# Improving a minibinder against an LTD domain-containing protein, one mutant at a time

## The starting design and how it sat

The target was an LTD (lamin tail domain) protein from Bacteroidota, and the sequence shown may be one domain of it. The binder was a minibinder of 86 residues. Structures and binding effects alike were computed, not measured, and the predictions could be wrong.

Target sequence: MKQSRAFILFLIICIIFNSCSKDDDNPDITKSVVINELMAINSYTAADQDGEYDDWIELYNLSSNEINLEGYYLSDSKKNRTKWKFPPGTSIAGKGYLIIWADSDTTQAGLHTNYKLSSLGENVLLLSPDLEIIDHVEYGAQANELAYARVPNGTGSFVWRYATFNASND

Starting binder sequence: MSPEEIQKLMEKLQESLGNAKEARKEVMAAVKAGNPELLEIFIVILLDEVKKESLIQKKEKARENPNDAEGYKKLLLEVFDHFAAQ

Predicted starting complex, target first:
Amino acid sequence: MKQSRAFILFLIICIIFNSCSKDDDNPDITKSVVINELMAINSYTAADQDGEYDDWIELYNLSSNEINLEGYYLSDSKKNRTKWKFPPGTSIAGKGYLIIWADSDTTQAGLHTNYKLSSLGENVLLLSPDLEIIDHVEYGAQANELAYARVPNGTGSFVWRYATFNASND
Amino acid sequence: MSPEEIQKLMEKLQESLGNAKEARKEVMAAVKAGNPELLEIFIVILLDEVKKESLIQKKEKARENPNDAEGYKKLLLEVFDHFAAQ
């Protein structure tokens, strides 16, 4: 009788703990999207949908699953993690790229931040809706048409190179 | 100078940063070539290693005259001297 009550209580506790662990559905999603490439001086590499050459940030999805970025943030400052919020309907395809124009023009269609990248260097932060830092890059002074990019694509350290806009850095 | 040639040269410099004698060879080759774009790129790469604010400001001011190869040569050599002294 004493062992039977202890087993029943132990089984109930294990069931409760197992149910709690099942509520953690997305432990790895934050590691799947990275900052892959950026350019802080763009005179002729790529134009936006309105034909303008602006600063840009490229994200890459390392996973094979589409990831919803609604409510995520980009910022250039750890002190202001909510500087720019991804609009509703924003997603990045599995193994896909997403371009965000850092051009201070939130009136354009597409993904346009309310700030520009500094040509002297600064930070780019990708943040979750809970303001956790998903990825961070610090970049230095910029040259014309030079990108700062992960090599190998999505996983490597950042190096200076000519851009691989909306494509693999390899 | 083609983008492909410039890319190869910047890769060579980046691979050489662990050895100042090898990096000097790449810097002097860029000075000899005299291409303003290549010179600015080499300055940027070396500034990541030096990270001296006064030199970063000189590089930003140099962009006011982007075709001034002689100005870029002088700055590149100044930045390299700080890099090599580390």
């Amino acid at each position: 009788m004493k062992q039977s009550r202890a087993f029943i209580l132990f089984l109930i506790i294990c069931i409760i703990f197992n149910s709690c662990s099942k509520d953690d559905d997305n432990p790895d999603i934050t590691k799947s999207v990275v900052i892959n490439e950026l350019m802080a001086i763009n005179s002729y590499t790529a134009a936006d949908q309105d034909g303008e050459y602006d600063d840009w940030i490229e994200l890459y999805n390392l996973s094979s699953n589409e990831i919803n970025l609604e409510g995520y943030y980009l910022s250039d400052s750890k002190k202001n993690r909510t500087k720019w919020k991804f609009p509703p309907g924003t997603s990045i395809a599995g193994k896909g790229y997403l371009i965000i124009w850092a051009d201070s023009d939130t009136t354009q269609a597409g993904l346009h931040t309310n700030y520009k990248l500094s040509s002297l260097g600064e930070n780019v932060l990708l943040l979750s809706p809970d303001l956790e830092i998903i990825d961070h890059v610090e970049y230095g002074a910029q040259a014309n048409e030079l990108a700062y990019a992960r090599v190998p694509n999505g996983t490597g350290s950042f190096v200076w190179r000519y851009a691989t806009f909306n494509a693999s850095n390899d | 100078m083609s983008p492909e040639e410039i890319q190869k040269l910047m890769e060579k410099l980046q691979e050489s940063l662990g050895n100042a004698k090898e990096a000097r060879k790449e810097v002097m080759a860029a000075v000899k070539a005299g291409n303003p774009e290549l010179l600015e790129i080499f300055i940027v790469i070396l500034l990541d290693e030096v990270k001296k604010e006064s030199l970063i400001q000189k590089k930003e001011k140099a962009r006011e005259n982007p075709n001034d190869a002689e100005g870029y040569k002088k700055l590149l050599l100044e930045v390299f001297d700080h890099f090599a002294a580390q």

The binder was helical, and its helices 1, 3 and 4 faced the target. The site combined a strand, including the target's Trp160, Arg161 and Tyr162, with loops around Leu120, Ala141 to Asn144 and Leu146.

On helix 1, the binder's Pro3, Ile6, Gln7 and Met10 gathered around Tyr162 and Arg161, while Gln14 hydrogen-bonded to the backbone of Trp160. On helix 3, Ile41, Val44 and Ile45 supplied nonpolar contacts, and Glu37 and Asp48 hydrogen-bonded to Tyr162 and Trp160. On helix 4, Lys59 and Glu60 met the loops. Each mutant below was compared with the parent sequence, meaning the best design so far.

## 1. E53K + K59Y

Both changes were on helix 4. Glu53 had no steady contact with the target, while Lys59 hydrogen-bonded to the backbone of the target's Gln142. Predicted affinity rose, and this mutant became the parent sequence. Tyr59 kept the hydrogen bond and also lay against Ala141; Lys53 still touched nothing. Nearby, the binder's Arg63 gained hydrogen bonds to Ser119 and to the backbone of Gln142, although Asp48 lost its hydrogen bond to Trp160. A tyrosine can offer both a polar group and a broad ring, which may have suited this loop, but the two changes were not separated.

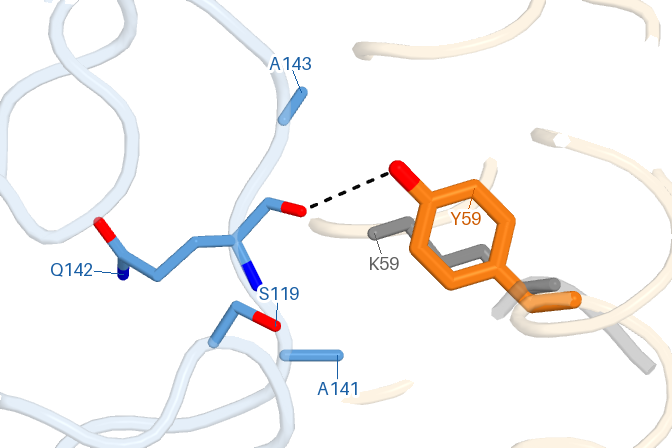
Close-up of K59Y, with the old side chain in gray, the new one in orange and the target's Ser119, Ala141, Gln142 and Ala143 in blue. Each close-up shows one of several predicted models, with close polar atoms joined by dashes; some don't hold up in repeat predictions, and the text doesn't count them.

## 2. Q7K + I56N

Gln7, on helix 1, lay against the target's Tyr162 and hydrogen-bonded to its backbone. Ile56, on helix 4, rested on Leu120. The modelled interface deteriorated badly, so the parent sequence stayed as it was. The model gave no dependable placement for this mutant, so its new contacts cannot be read. One possible reason is that asparagine is too polar to replace isoleucine beside a leucine, but the share of each change is unknown.

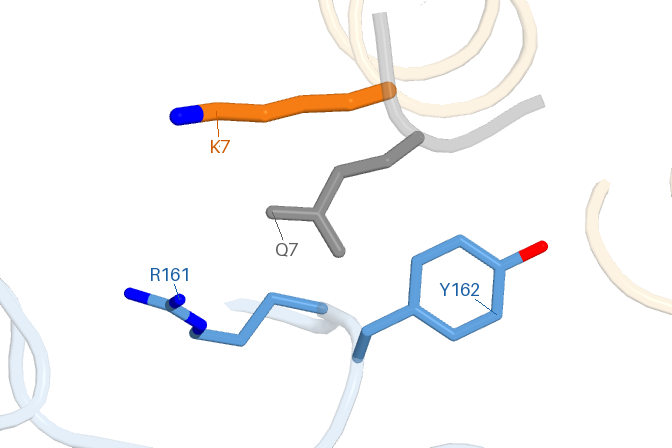
Close-up of Q7K with the target's Arg161 and Tyr162.

## 3. M10S + D48E

Met10 was a hub of helix 1, touching the target's Leu146, Trp160, Arg161 and Tyr162. Asp48, on helix 3, lay against Trp160. By the model, this mutant was far less likely to bind, and it was set aside. Its pose was too uncertain to interpret. Serine is much smaller than methionine and would be expected to give up nonpolar contact, yet the longer acid at position 48 may have contributed as well.

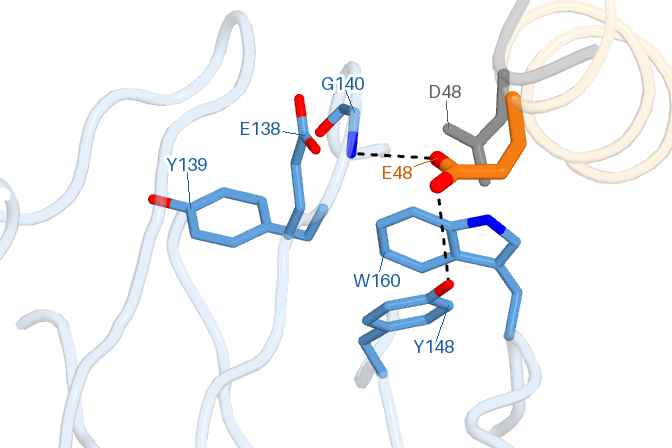
Close-up of D48E with the target's Glu138, Tyr139, Gly140, Tyr148 and Trp160.

## 4. E60Y + R63H

These changes sat close together on helix 4. Glu60 rested against the target's Leu120, and Arg63 hydrogen-bonded to Ser119 and to the backbone of Gln142. Predicted binding was much weaker, and the parent sequence was retained. Without a trustworthy pose, the new contacts remained unknown. Histidine is shorter than arginine and may not have reached the same partners; whether the bulkier Tyr60 also did harm could not be told.

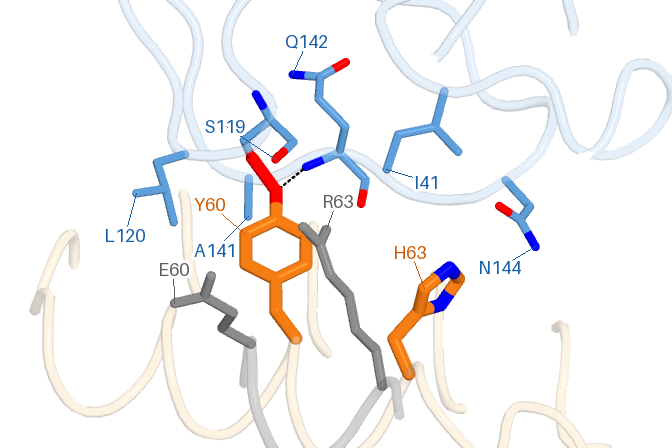
Close-up of E60Y and R63H with the target's Ile41, Ser119, Leu120, Ala141, Gln142 and Asn144.

## 5. I6M + R63T

On helix 1, Ile6 lay against the target's Tyr162. On helix 4, Arg63 held its hydrogen bonds to Ser119 and the backbone of Gln142. Together the changes were predicted to impair binding, so neither was carried forward. Met6 still covered Tyr162, but Thr63 had no steady contact, and the binder's Met10 and Asp48 both drew away from Trp160. The loss of arginine's reach and charge is a plausible reason, though the pair was not split.

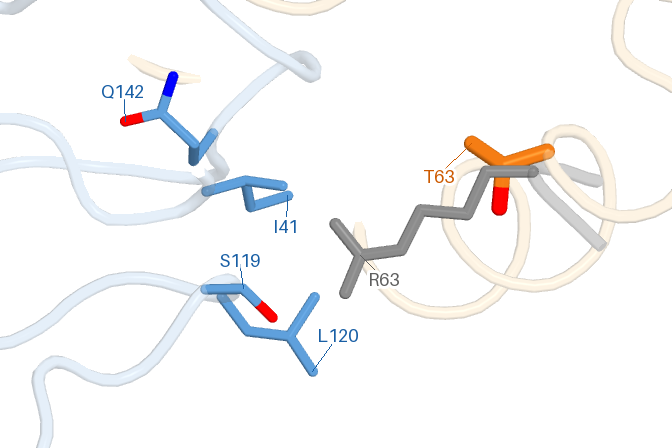
Close-up of R63T with the target's Ile41, Ser119, Leu120 and Gln142.

## 6. D48S

This mutant changed Asp48 alone. In the parent sequence, that helix 3 residue lay against the target's Trp160. The modelled interface deteriorated sharply, and aspartate was kept. No reliable pose came with the result, so the contacts do not explain it. Serine is smaller and carries no charge, and either loss could matter here. Because nothing else was altered, the predicted penalty belongs to this position.

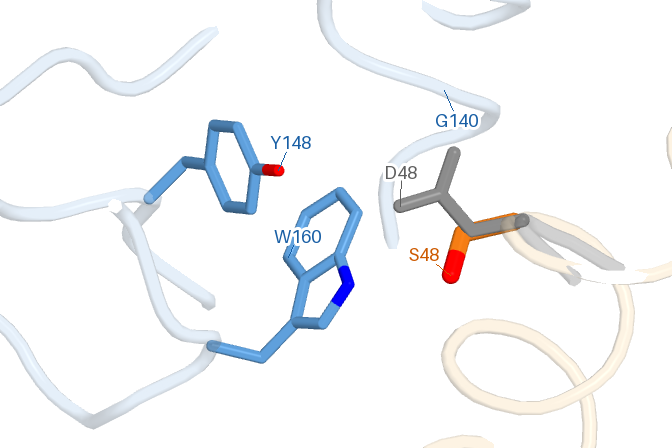
Close-up of D48S, laid onto the earlier design's pose, with the target's Gly140, Tyr148 and Trp160.

## 7. E40T + R63Y

Glu40, on helix 3, rested against the target's Ala143, and Arg63, on helix 4, made its hydrogen bonds to Ser119 and the backbone of Gln142. Predicted affinity was essentially unchanged, and the parent sequence stayed in place. Thr40 made only slight contact with Ala143. Tyr63 found different partners, lying against Ile41 and hydrogen-bonding to the backbone of Asn144. Those new contacts may have made up for the ones lost, although the pair leaves room for other explanations.

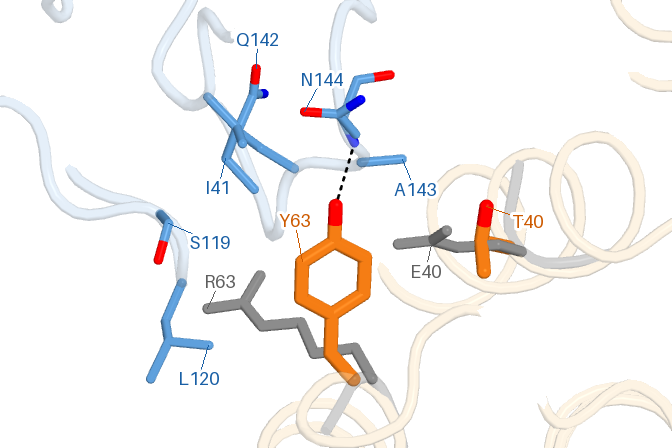
Close-up of R63Y and E40T with the target's Ile41, Ser119, Leu120, Gln142, Ala143 and Asn144.

## 8. Q7E + D48E

Here Gln7, which touched the target's Tyr162 and hydrogen-bonded to its backbone, was changed along with Asp48, which lay against Trp160. Predicted binding was far weaker, and both original residues were kept. Once more the pose could not be relied on, so any reason is tentative. Glutamate resembles glutamine in size but brings a negative charge, so the neutral amide may have mattered; the change at position 48 is an equally open suspect.

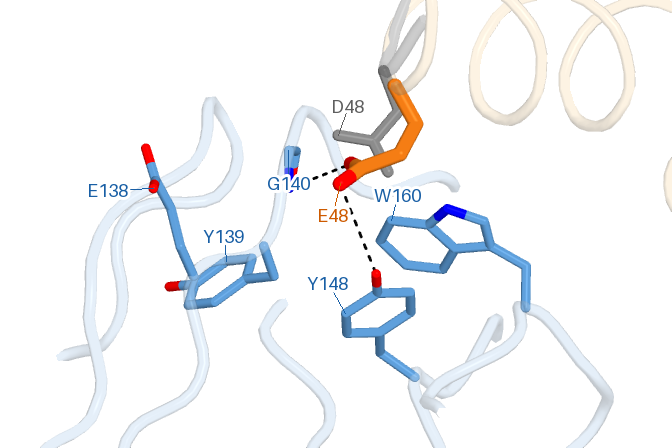
Close-up of D48E with the target's Glu138, Tyr139, Gly140, Tyr148 and Trp160.

## 9. E11F

Glu11 sat on helix 1, beside the interface, without a steady contact. Changing it to phenylalanine was predicted to improve binding, and the mutant became the new parent sequence. Phe11 now lay against the target's Arg161. A broad aromatic ring can rest favorably against arginine's side chain, which probably explains the gain. As a single change, it could take the predicted credit by itself.

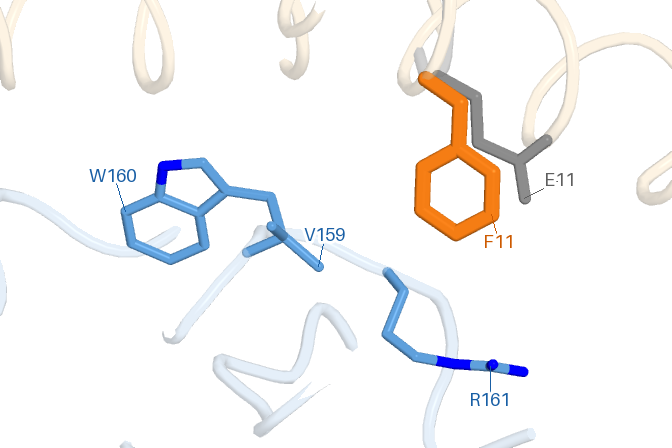
Close-up of E11F with the target's Val159, Trp160 and Arg161.

## 10. I6F

Ile6, on helix 1, still lay against the target's Tyr162, and this mutant gave it an aromatic ring. The predicted affinity fell, so isoleucine remained. Phe6 kept its contact with Tyr162, but the binder's Ile41, over on helix 3, lost its contacts with Leu146 and Tyr162. The bulkier ring may have crowded its surroundings, gaining little at Tyr162 while costing contact elsewhere.

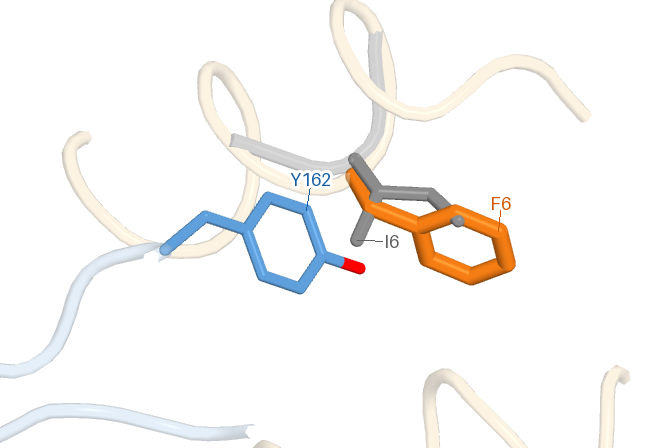
Close-up of I6F with the target's Tyr162.

## 11. Y59T + E60F

Both changes fell on neighboring residues of helix 4. Tyr59 lay against the target's Ala141 and hydrogen-bonded to the backbone of Gln142, while Glu60 rested on Leu120. By the model, the mutant was far less likely to bind, and the parent sequence stood. Neither new residue held a steady contact. The binder's Met10, Glu40 and Ile41 also lost contacts, with Trp160, Ala143 and Tyr162 respectively. Threonine is small and has no ring, so it may have been a poor substitute for tyrosine, but the part played by Phe60 is unresolved.

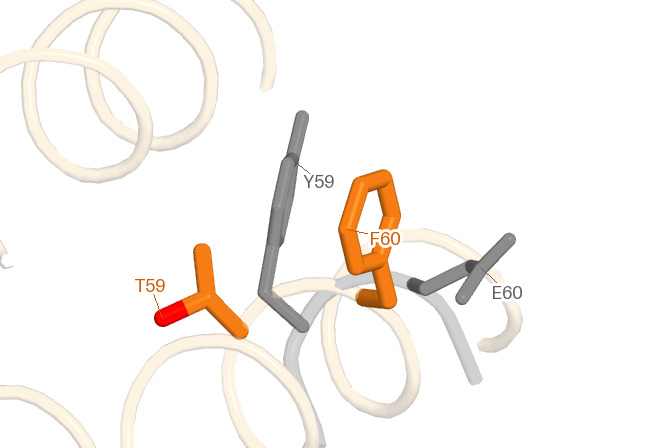
Close-up of Y59T and E60F, with the old binder laid onto the new pose and no target residue close enough to be drawn.

## 12. L17E

Leu17 sat farther along helix 1 and had no steady contact with the target. Changing it to glutamate left the predicted affinity about where it was, so the parent sequence was not replaced. Glu17 touched nothing either. With no contact before or after, a neutral result is what one would expect.

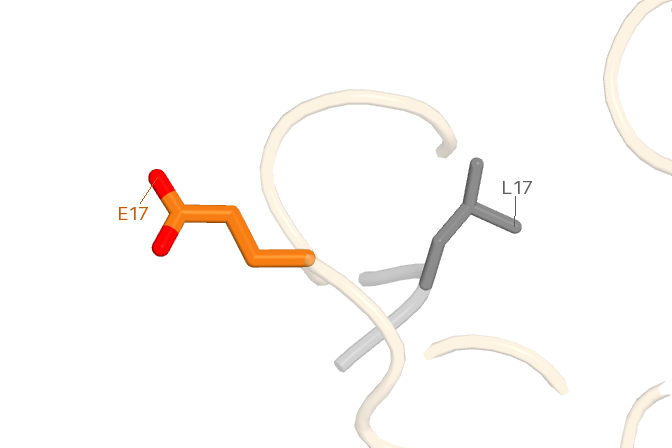
Close-up of L17E, with no target residue close enough to be drawn.

## 13. P3R + I6K

This mutant placed two positive charges near the start of helix 1. Pro3 only grazed the target's Tyr162, while Ile6 lay firmly against it. The modelled interface improved, and both changes passed into the parent sequence. Arg3 and Lys6 each rested against Tyr162, even though the binder's Glu37 lost its hydrogen bond to that residue and Ile41 lost its contact there. Positively charged side chains can be attracted to an aromatic ring, a likely reason for the gain, but the pair must share the credit.

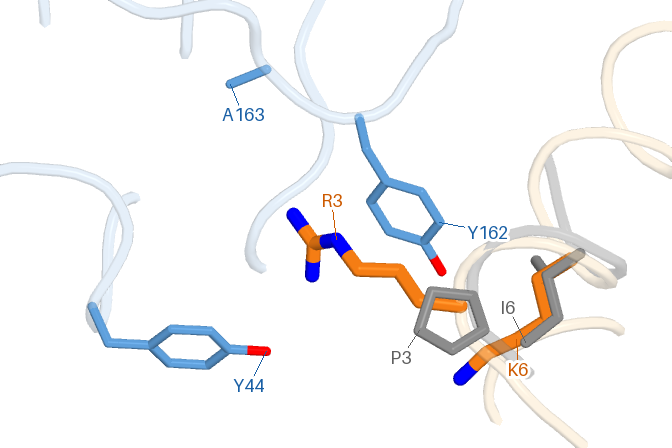
Close-up of P3R and I6K with the target's Tyr44, Tyr162 and Ala163.

## 14. R3E + R63H

The newly introduced Arg3 lay against the target's Tyr162, and Arg63, on helix 4, hydrogen-bonded to Ser119 and the backbone of Gln142. Binding was predicted to weaken, and both arginines were kept. Glu3 still rested against Tyr162, but His63 made only faint contact with Ile41 and Asn144. The lost hydrogen bonds may account for much of the drop, while the reversed charge at position 3 may have added to it.

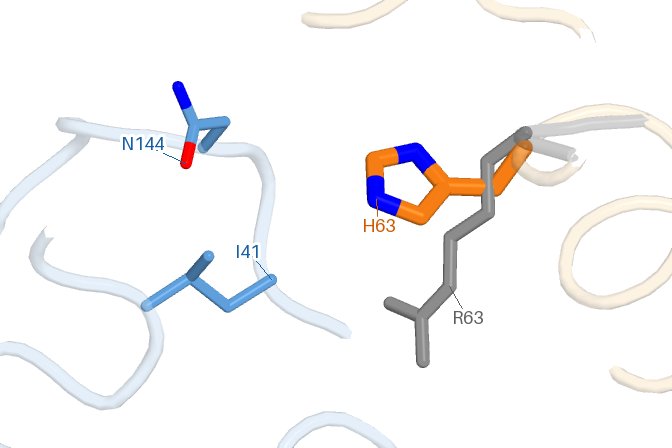
Close-up of R63H, with the old binder laid onto the new pose, and the target's Ile41 and Asn144.

## 15. F11M

Phe11, on helix 1, lay against the target's Arg161. In its place, methionine gave no clear change in predicted binding, so phenylalanine stayed. Met11 shifted its contact to Val159. Both side chains are large and nonpolar, which may be why the model treated them as near equals despite their different neighbors.

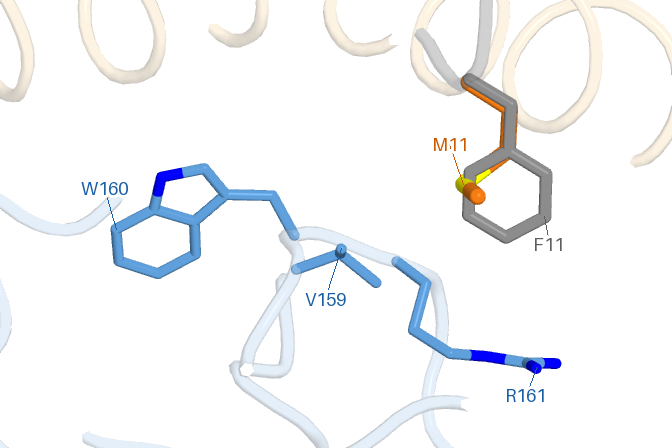
Close-up of F11M with the target's Val159, Trp160 and Arg161.

## 16. R63E

Arg63 was changed by itself this time, putting its hydrogen bonds to the target's Ser119 and the backbone of Gln142 at stake. The mutant was predicted to bind less well, and arginine was kept. Glu63 made only faint contact with Ile41 and Gln142. The binder's Ile41 did gain contact with the target's Tyr162, evidently without making up the difference. Glutamate is shorter and oppositely charged, a likely reason that arginine's contacts were not replaced.

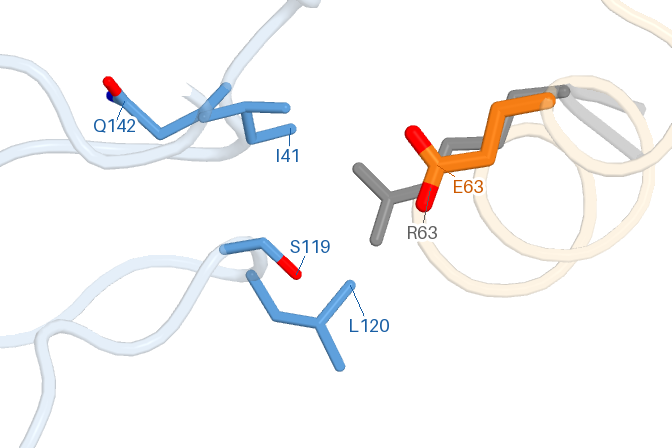
Close-up of R63E with the target's Ile41, Ser119, Leu120 and Gln142.

## 17. E40R + I56N

Glu40, on helix 3, rested against the target's Ala143, and Ile56, on helix 4, against Leu120. The modelled interface deteriorated, and the parent sequence was unchanged. Arg40 had no steady contact, and Asn56 made only weak ones with Leu120 and Ala141. Elsewhere the binder's Glu37 and Val44 gained contacts, while Met10 and Arg63 each lost one. Polar asparagine may have suited Leu120 poorly, but Arg40 could also have contributed.

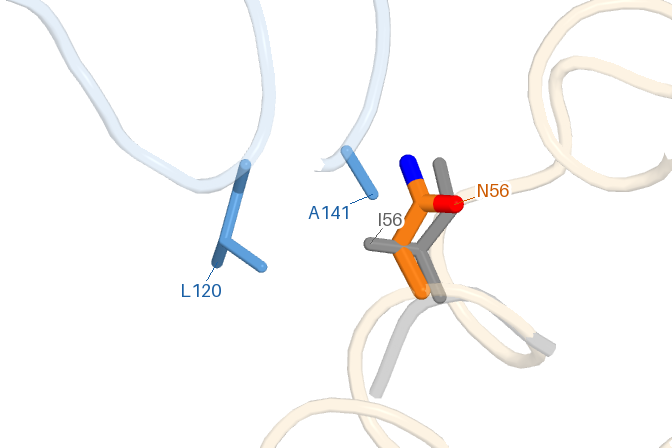
Close-up of I56N with the target's Leu120 and Ala141.

## The final design

The best design overall was the parent sequence left by the P3R + I6K mutant. It carried P3R, I6K, E11F, E53K and K59Y, and its predicted binding was far stronger than that of the starting design.

Final binder sequence: MSREEKQKLMFKLQESLGNAKEARKEVMAAVKAGNPELLEIFIVILLDEVKKKSLIQKYEKARENPNDAEGYKKLLLEVFDHFAAQ

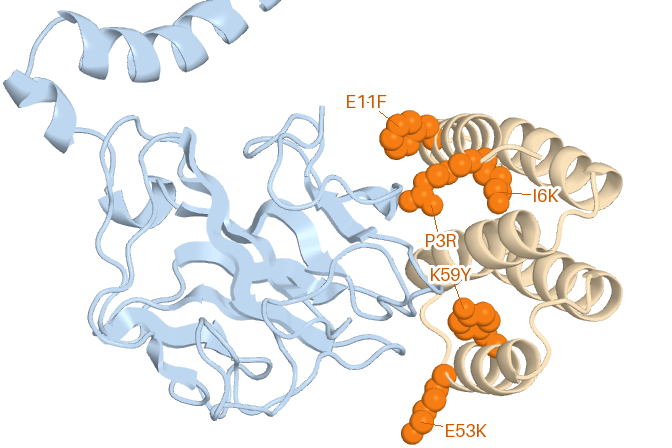
The whole final complex, with the target in pale blue, the binder in pale orange and the side chains that differ from the start as orange spheres.

## What this target wants from a binder

The predictions favored a helix 1 that covers Tyr162 and Arg161 of the target. Positions 3 and 6 did best with arginine and lysine, though these were tested only together; phenylalanine at position 6 was unfavorable by itself. Position 11 favored a large nonpolar side chain, either phenylalanine or methionine. Gln7 and Met10 are best kept: every mutant that changed them was predicted to be much weaker, although always with a second change present.

On helix 3, Asp48 deserves the most caution. Serine alone brought a large predicted loss, and both mutants with glutamate there fared as badly, each with a partner change. Its contact with Trp160 was no longer steady in the final model, so that contact may not be the whole reason. Ile41, Val44 and Ile45 supplied nonpolar contact but were never varied.

On helix 4, the predictions favored tyrosine at 59, a nonpolar residue at 56 facing Leu120, and arginine at 63. Glutamate at 63 was unfavorable by itself, and histidine and threonine appeared only in weaker pairs; tyrosine, paired with E40T, held level. Glu60 is safer left alone, since both aromatic replacements came in much weaker pairs. Leu17, away from the contacts, mattered little.